The binder covered a surface of yeast large ribosomal subunit protein eL6A made up of strand residues, neighbouring loops and a short stretch of helix.

Target sequence: SAQKAPKWYPSEDVAALKKTRKAARPQKLRASLVPGTVLILLAGRFRGKRVVYLKHLEDNTLLISGPFKVNGVPLRRVNARYVIATSTKVSVEGVNVEKFNVEYFAKEKLTKKEKKEANLFPEQQNKEIKAERVEDQKVVDKALIAEIKKTPLLKQYLSASFSLKNGDKPHMLKF

Starting sequence of the 64-residue helical minibinder: DRRAERRLRRLAREAYRRGASERTVREIVRILRRALEADPDTSDSALQRFFDMLMEDYLELEQQ

All structures and binding effects described here were computed rather than measured. Each step was applied to the best design so far, called the baseline, and its edits were carried forward only where stated.

## Step 1: E62I

Binder Glu62, in helix 3, had no stable target contact. The main finding was that E62I left predicted binding about the same. Isoleucine also found no partner, although the binder shifted and met target Phe175 elsewhere.

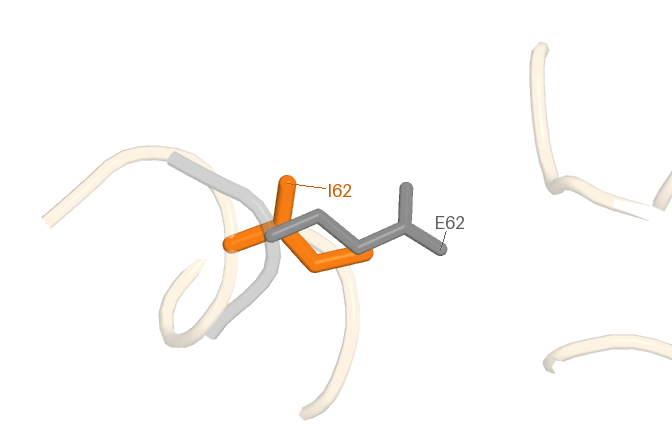
E62I, with the old binder overlaid on the new pose, the old side chain gray and the new orange; target residues, blue in close-ups, are too distant to appear. In every panel, a dashed line is a polar contact in that particular model; some don't hold up in repeat predictions, and the text doesn't count them.

## Step 2: M53D

Met53, in binder helix 3, lay against target Thr88 and Tyr157. When introduced, M53D impaired predicted binding. The binder moved, and aspartate retained only Tyr157, suggesting that a short, charged side chain was a poor substitute for nonpolar packing.

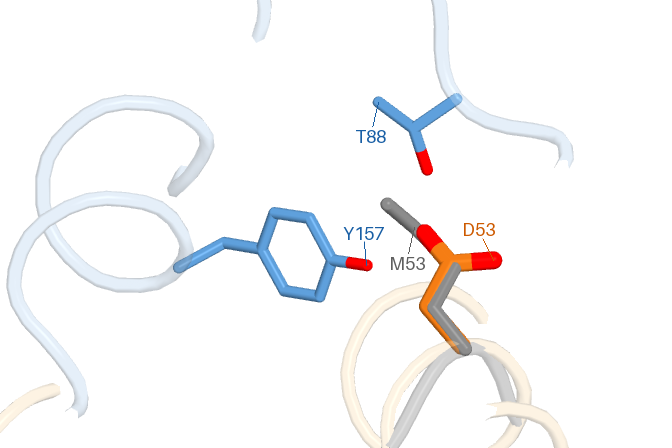
M53D with target Thr88 and Tyr157, the old binder overlaid on the new pose.

## Step 3: Q64N

The binder's terminal Gln64 had no lasting partner. Modelled engagement of the target waned with Q64N. In a shifted pose, asparagine made backbone hydrogen bonds to target Lys19 and Arg21 and touched Gln27, gains that did not explain the decline.

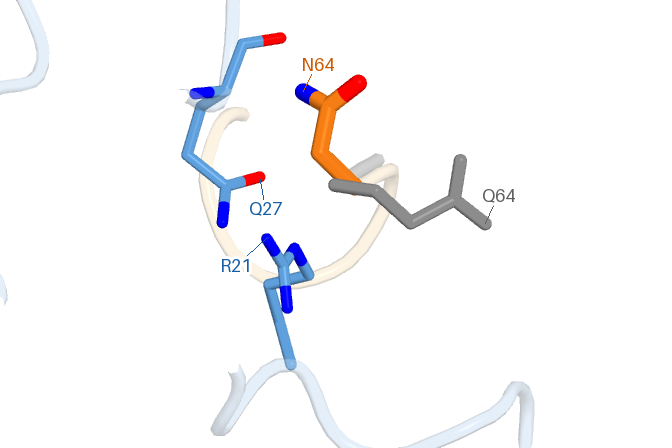
Q64N with target Arg21 and Gln27, the old binder overlaid on the new pose.

## Step 4: E27T/F50M/E56L

Binder Glu27, in helix 2, touched target Ser163. In helix 3, Phe50 covered target Leu153, Gln156 and Tyr157, while Glu56 hydrogen-bonded to target Ser87. Against the baseline, this variant probably ranked lower for predicted binding. Methionine kept phenylalanine's partners, but threonine lost contact and leucine could not form the hydrogen bond. No single edit could be blamed.

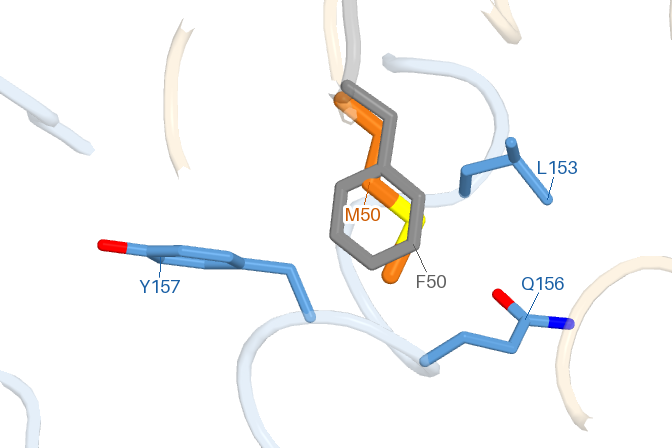
F50M with target Leu153, Gln156 and Tyr157.

## Step 5: A46S

Ala46, in binder helix 3, grazed target Pro152 and Leu153. A46S slightly strengthened the predicted interaction and entered the baseline. Serine made the same marginal contacts, leaving the gain unexplained.

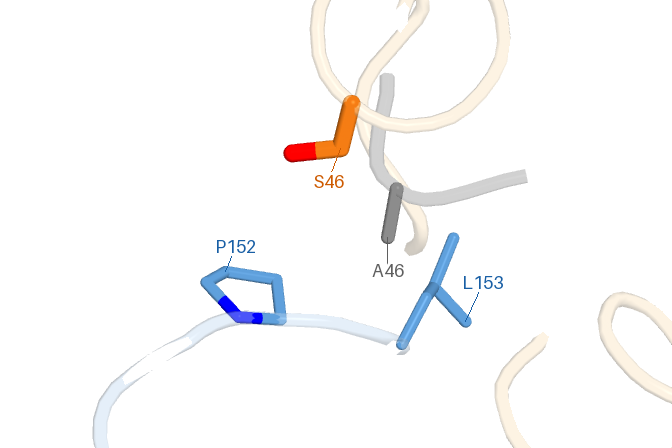
A46S with target Pro152 and Leu153.

## Step 6: R23H

Arg23, in binder helix 2, lightly touched target Ser163 and Leu164. Introducing R23H had little effect on predicted binding. Histidine hydrogen-bonded to target Asn166, perhaps exchanging one modest loop contact for another.

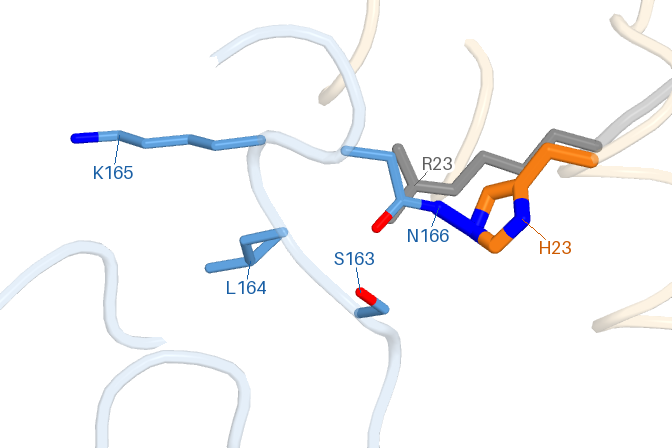
R23H with target Ser163, Leu164, Lys165 and Asn166.

## Step 7: E60Q

Glu60, in binder helix 3, rested on target Ile84. Modelled engagement intensified slightly with E60Q, which joined A46S in the baseline. Glutamine kept the contact in a shifted pose; a neutral amide may have suited this hydrophobic neighbour better than a charge.

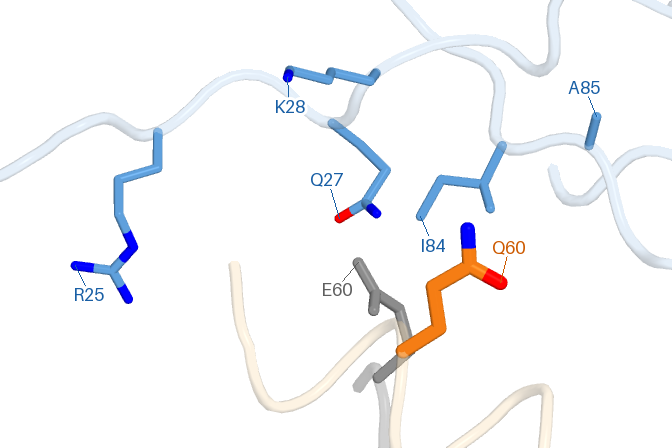
E60Q with target Arg25, Gln27, Lys28, Ile84 and Ala85.

## Step 8: R9L/E56Q/Q60I

Binder Arg9, in helix 1, had no stable partner, Glu56 bonded to target Ser87, and Gln60 touched target Ile84. The variant ranked about level with the baseline for predicted binding. Leucine grazed target Leu173, glutamine preserved the hydrogen bond, and isoleucine added target Leu29. Packing lost elsewhere may have offset these additions.

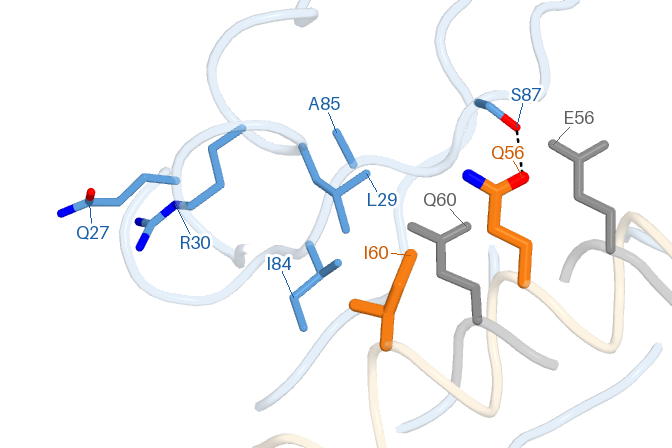
Q60I and E56Q with target residues including Leu29, Ile84 and Ser87.

## Step 9: S46A

This edit reverted binder Ser46, which skimmed target Pro152 and Leu153. S46A left the predicted interaction essentially unaltered, and serine stayed. Alanine made the same light contacts, suggesting that the hydroxyl's earlier advantage was marginal or depended on context.

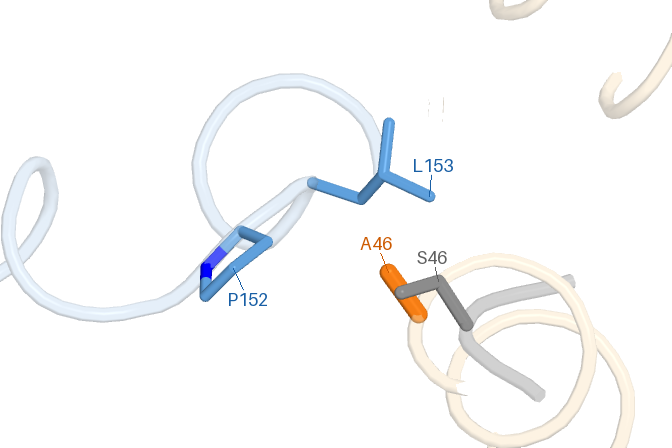
S46A with target Pro152 and Leu153.

## Step 10: E27T/A35L/M53T

In binder helix 2, Glu27 brushed target Ser161 and Ser163, and Ala35 brushed target Leu153 and Gln156; binder Met53 lay against target Thr88 and Tyr157. Together, the edits severely impaired predicted binding. No reliable pose emerged, so crowding at position 35 and lost packing at 53 remained conjectures.

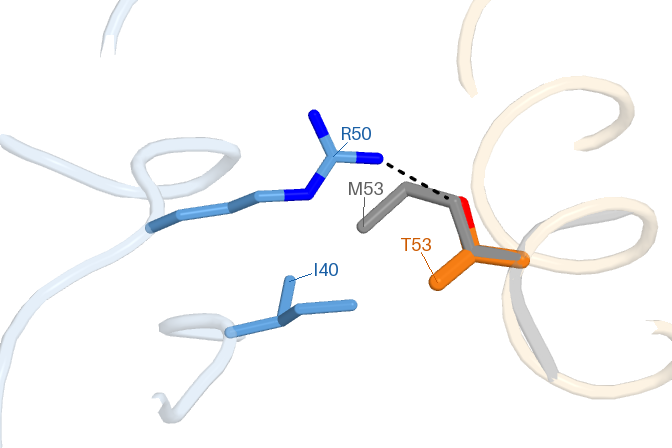
M53T with target Ile40 and Arg50, the old binder overlaid on the new pose.

## Step 11: E56A

Binder Glu56 hydrogen-bonded to target Ser87. Modelled engagement persisted nearly unchanged with E56A. The bond disappeared, while the shifted binder reached target Leu173, Lys174 and Phe175. Either the bond contributed little or these contacts compensated.

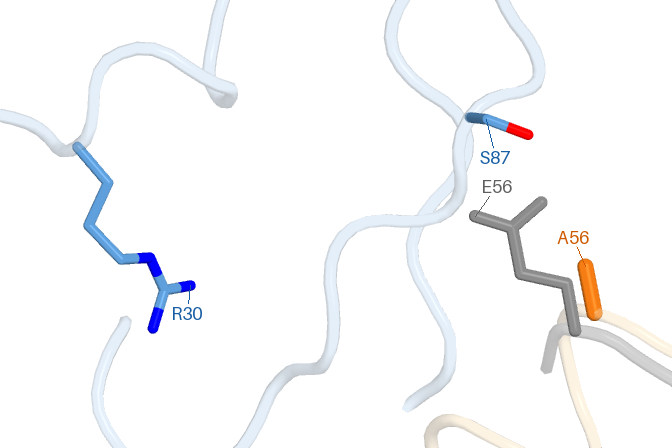
E56A with target Arg30 and Ser87.

## Step 12: S46M

Binder Ser46 sat just within reach of target Pro152 and Leu153. Compared with the baseline, S46M ranked far lower for predicted binding. Methionine pressed on Pro152, the pose changed, and binder Leu61 lost target Ile40. Since alanine and serine were both tolerated, excess bulk was the likely cause.

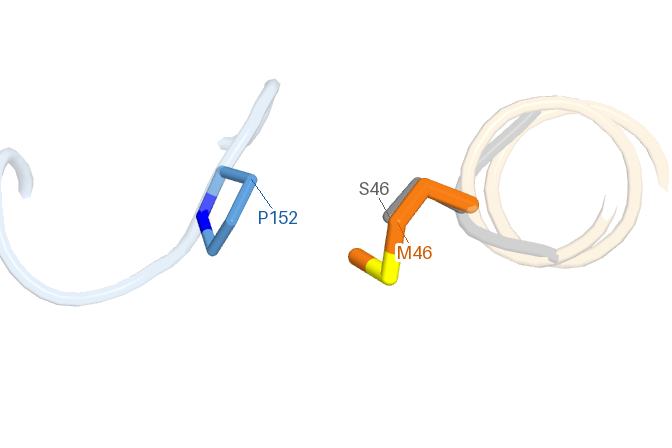
S46M with target Pro152, the old binder overlaid on the new pose.

## Step 13: E27Y

Binder Glu27 made glancing contact with target Ser161 and Ser163. E27Y left the predicted interaction much as it was. Tyrosine bonded to the target's Ser161 backbone and lay against its Phe175, but binder Leu61 left target Ile40, possibly cancelling the benefit.

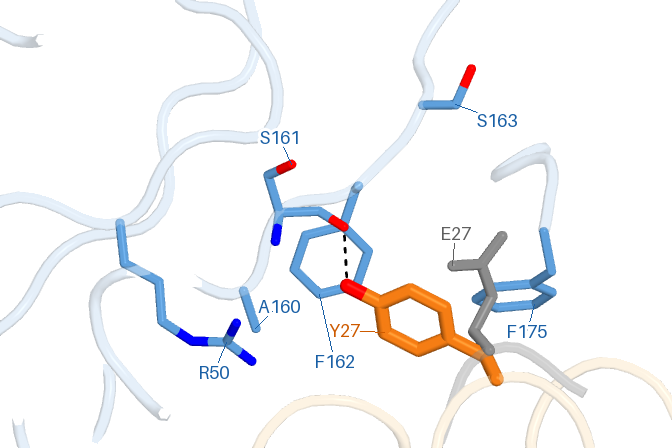
E27Y with target residues including Ser161, Ser163 and Phe175.

## Step 14: A12F

Ala12, in binder helix 1, had no persistent target contact. Once introduced, A12F made little difference to predicted binding. The ring reached target Phe175 while binder Gln60 and Leu61 lost target Ile84, apparently an even trade.

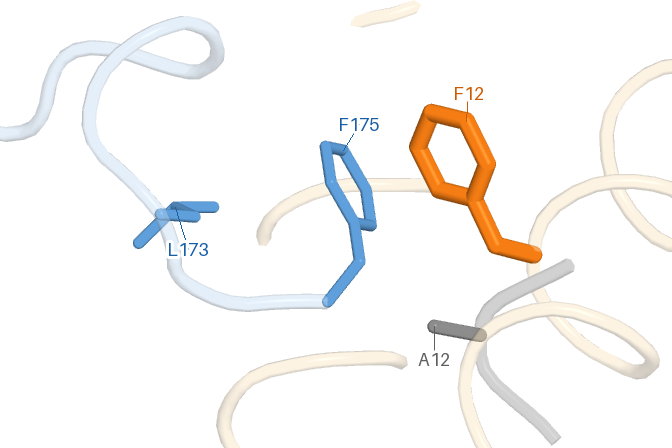
A12F with target Leu173 and Phe175.

## Step 15: V25Y/F50V/M53Q

Val25, in binder helix 2, lacked a stable partner, whereas Phe50 and Met53 together covered target Thr88, Leu153, Gln156 and Tyr157. Modelled engagement by this variant fell sharply. Tyrosine reached target Met172, Leu173 and Phe175, but valine kept only Leu153 and glutamine only Tyr157. Thinner hydrophobic packing was a plausible cause, although the edits were not separated.

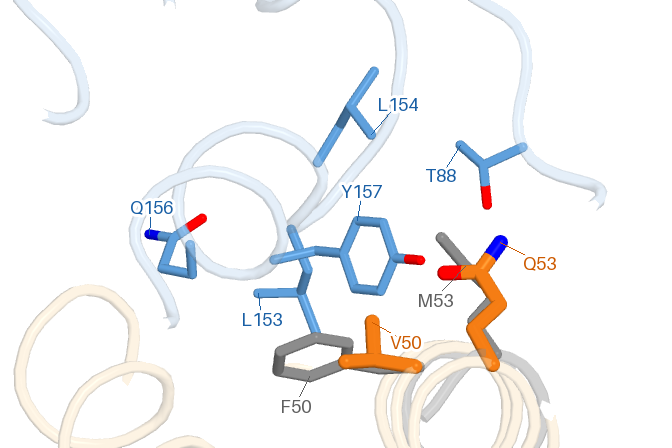
F50V and M53Q with target Thr88, Leu153, Leu154, Gln156 and Tyr157.

## Step 16: R23D/L54D/D57I

Binder Arg23 bonded to the target's Ser163 backbone, and Leu54, in helix 3, touched target Tyr157. Nearby, binder Asp57 formed a salt bridge with target Arg50, hydrogen-bonded to Tyr157 and also contacted Ile40 and Thr86. The variant ranked far below the baseline for predicted binding and gave no dependable pose. Removing the salt bridge or placing a charge against the aromatic ring could each have contributed.

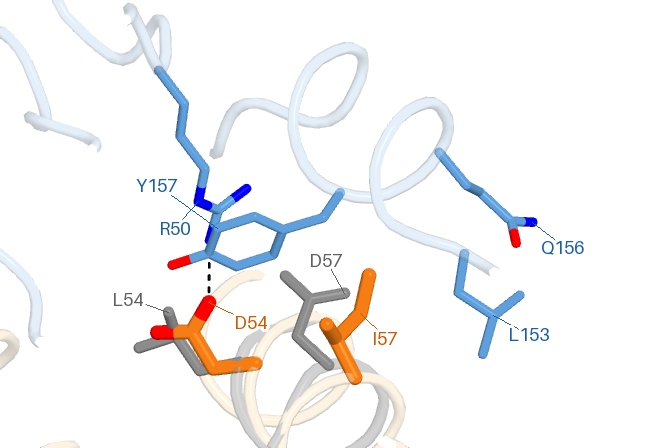
D57I and L54D with target Arg50, Leu153, Gln156 and Tyr157, the old binder overlaid on the new pose.

## Step 17: R23K

Binder Arg23 hydrogen-bonded to the backbone of target Ser163. R23K weakened the predicted interaction. Lysine lost that bond and settled against target Met172, near the like-charged Lys174, while binder Tyr58 and Leu61 left target Phe162. Because arginine is also positive, geometry probably mattered more than charge alone.

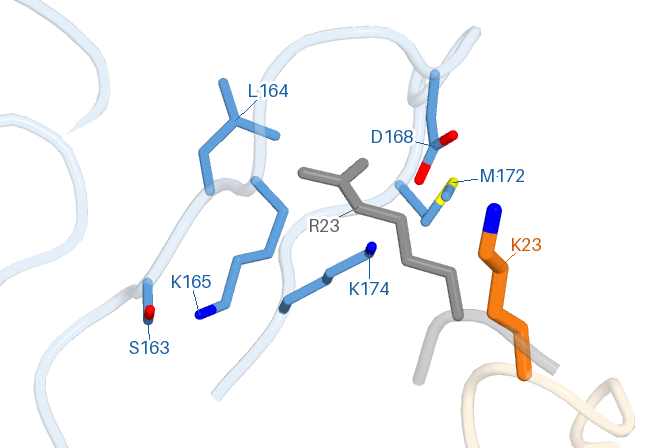
R23K with target residues including Ser163, Met172 and Lys174.

## Step 18: E22D/F50L/Q63A

Binder Glu22 (helix 2) and Gln63 (helix 3) had no regular partners, while Phe50 covered target Leu153, Gln156 and Tyr157. Introduced together, the edits scarcely affected predicted binding. Aspartate touched target Pro170, alanine remained free, and leucine kept Leu153 and Tyr157, suggesting that position 50 did not require a ring.

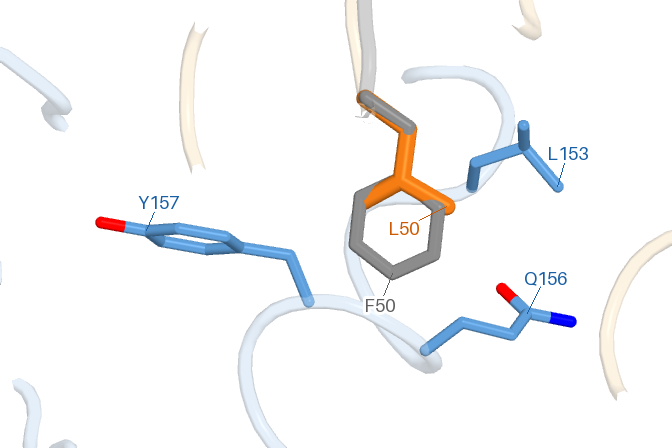
F50L with target Leu153, Gln156 and Tyr157.

## Step 19: R23Y/I31V/F50L

In the binder, Arg23 bonded to the target's Ser163 backbone, Ile31 in helix 2 touched target Ala160, and Phe50 covered target Leu153, Gln156 and Tyr157. Modelled engagement intensified, and all three edits were kept. Tyrosine bonded to both the backbone and side chain of Ser163, valine retained Ala160, and leucine retained Leu153 and Tyr157. Binder Ser46 also settled against target Leu153. Added hydrogen bonding and repacking may both have helped, but no edit was isolated.

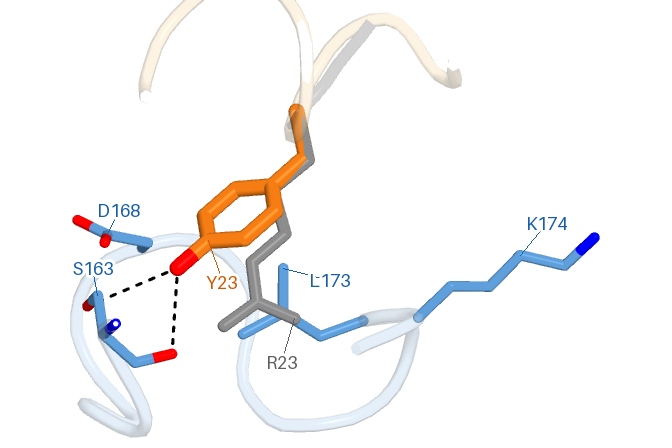
R23Y with target Ser163, Asp168, Leu173 and Lys174, the old binder overlaid on the new pose.

## The resulting design

The best design carried R23Y/I31V/A46S/F50L/E60Q. It ranked far above the start for predicted binding, with a confidently modelled interface.

Final sequence: DRRAERRLRRLAREAYRRGASEYTVREIVRVLRRALEADPDTSDSSLQRLFDMLMEDYLQLEQQ

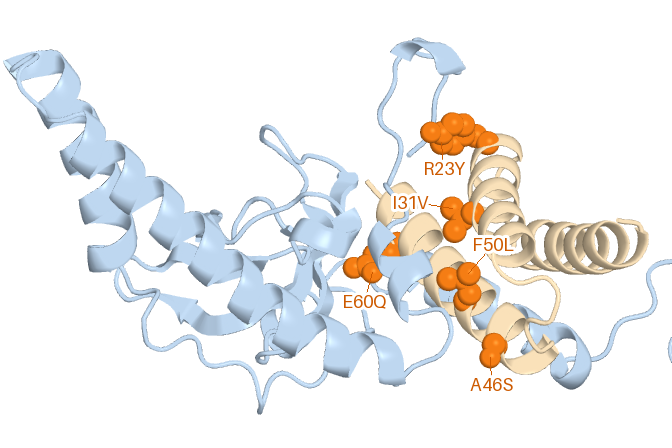
The final complex, with the target pale blue, the binder pale orange and side chains differing from the start as orange spheres.

The predictions favored an interface carried by binder helix 3. Hydrophobic side chains at positions 50, 53 and 54 gathered around target Tyr157, binder Tyr58 and Leu61 covered target Phe162, and binder Asp57 paired with target Arg50. Of these binder positions, only 53 was edited alone. A small residue suited position 46, and neutral glutamine was slightly preferred to glutamate at 60. On helix 2, the best combination placed a hydrogen-bonding tyrosine at 23 beside target Ser163 and valine at 31 against target Ala160.

The predictions argued against bulk at binder position 46, aspartate at 53 and lysine at 23, and less directly against other polar residues at 53 or replacing Leu54 and Asp57. New contacts with the target's C-terminal tail were not in themselves enough to improve predicted binding, and often came at the expense of helix 3 packing.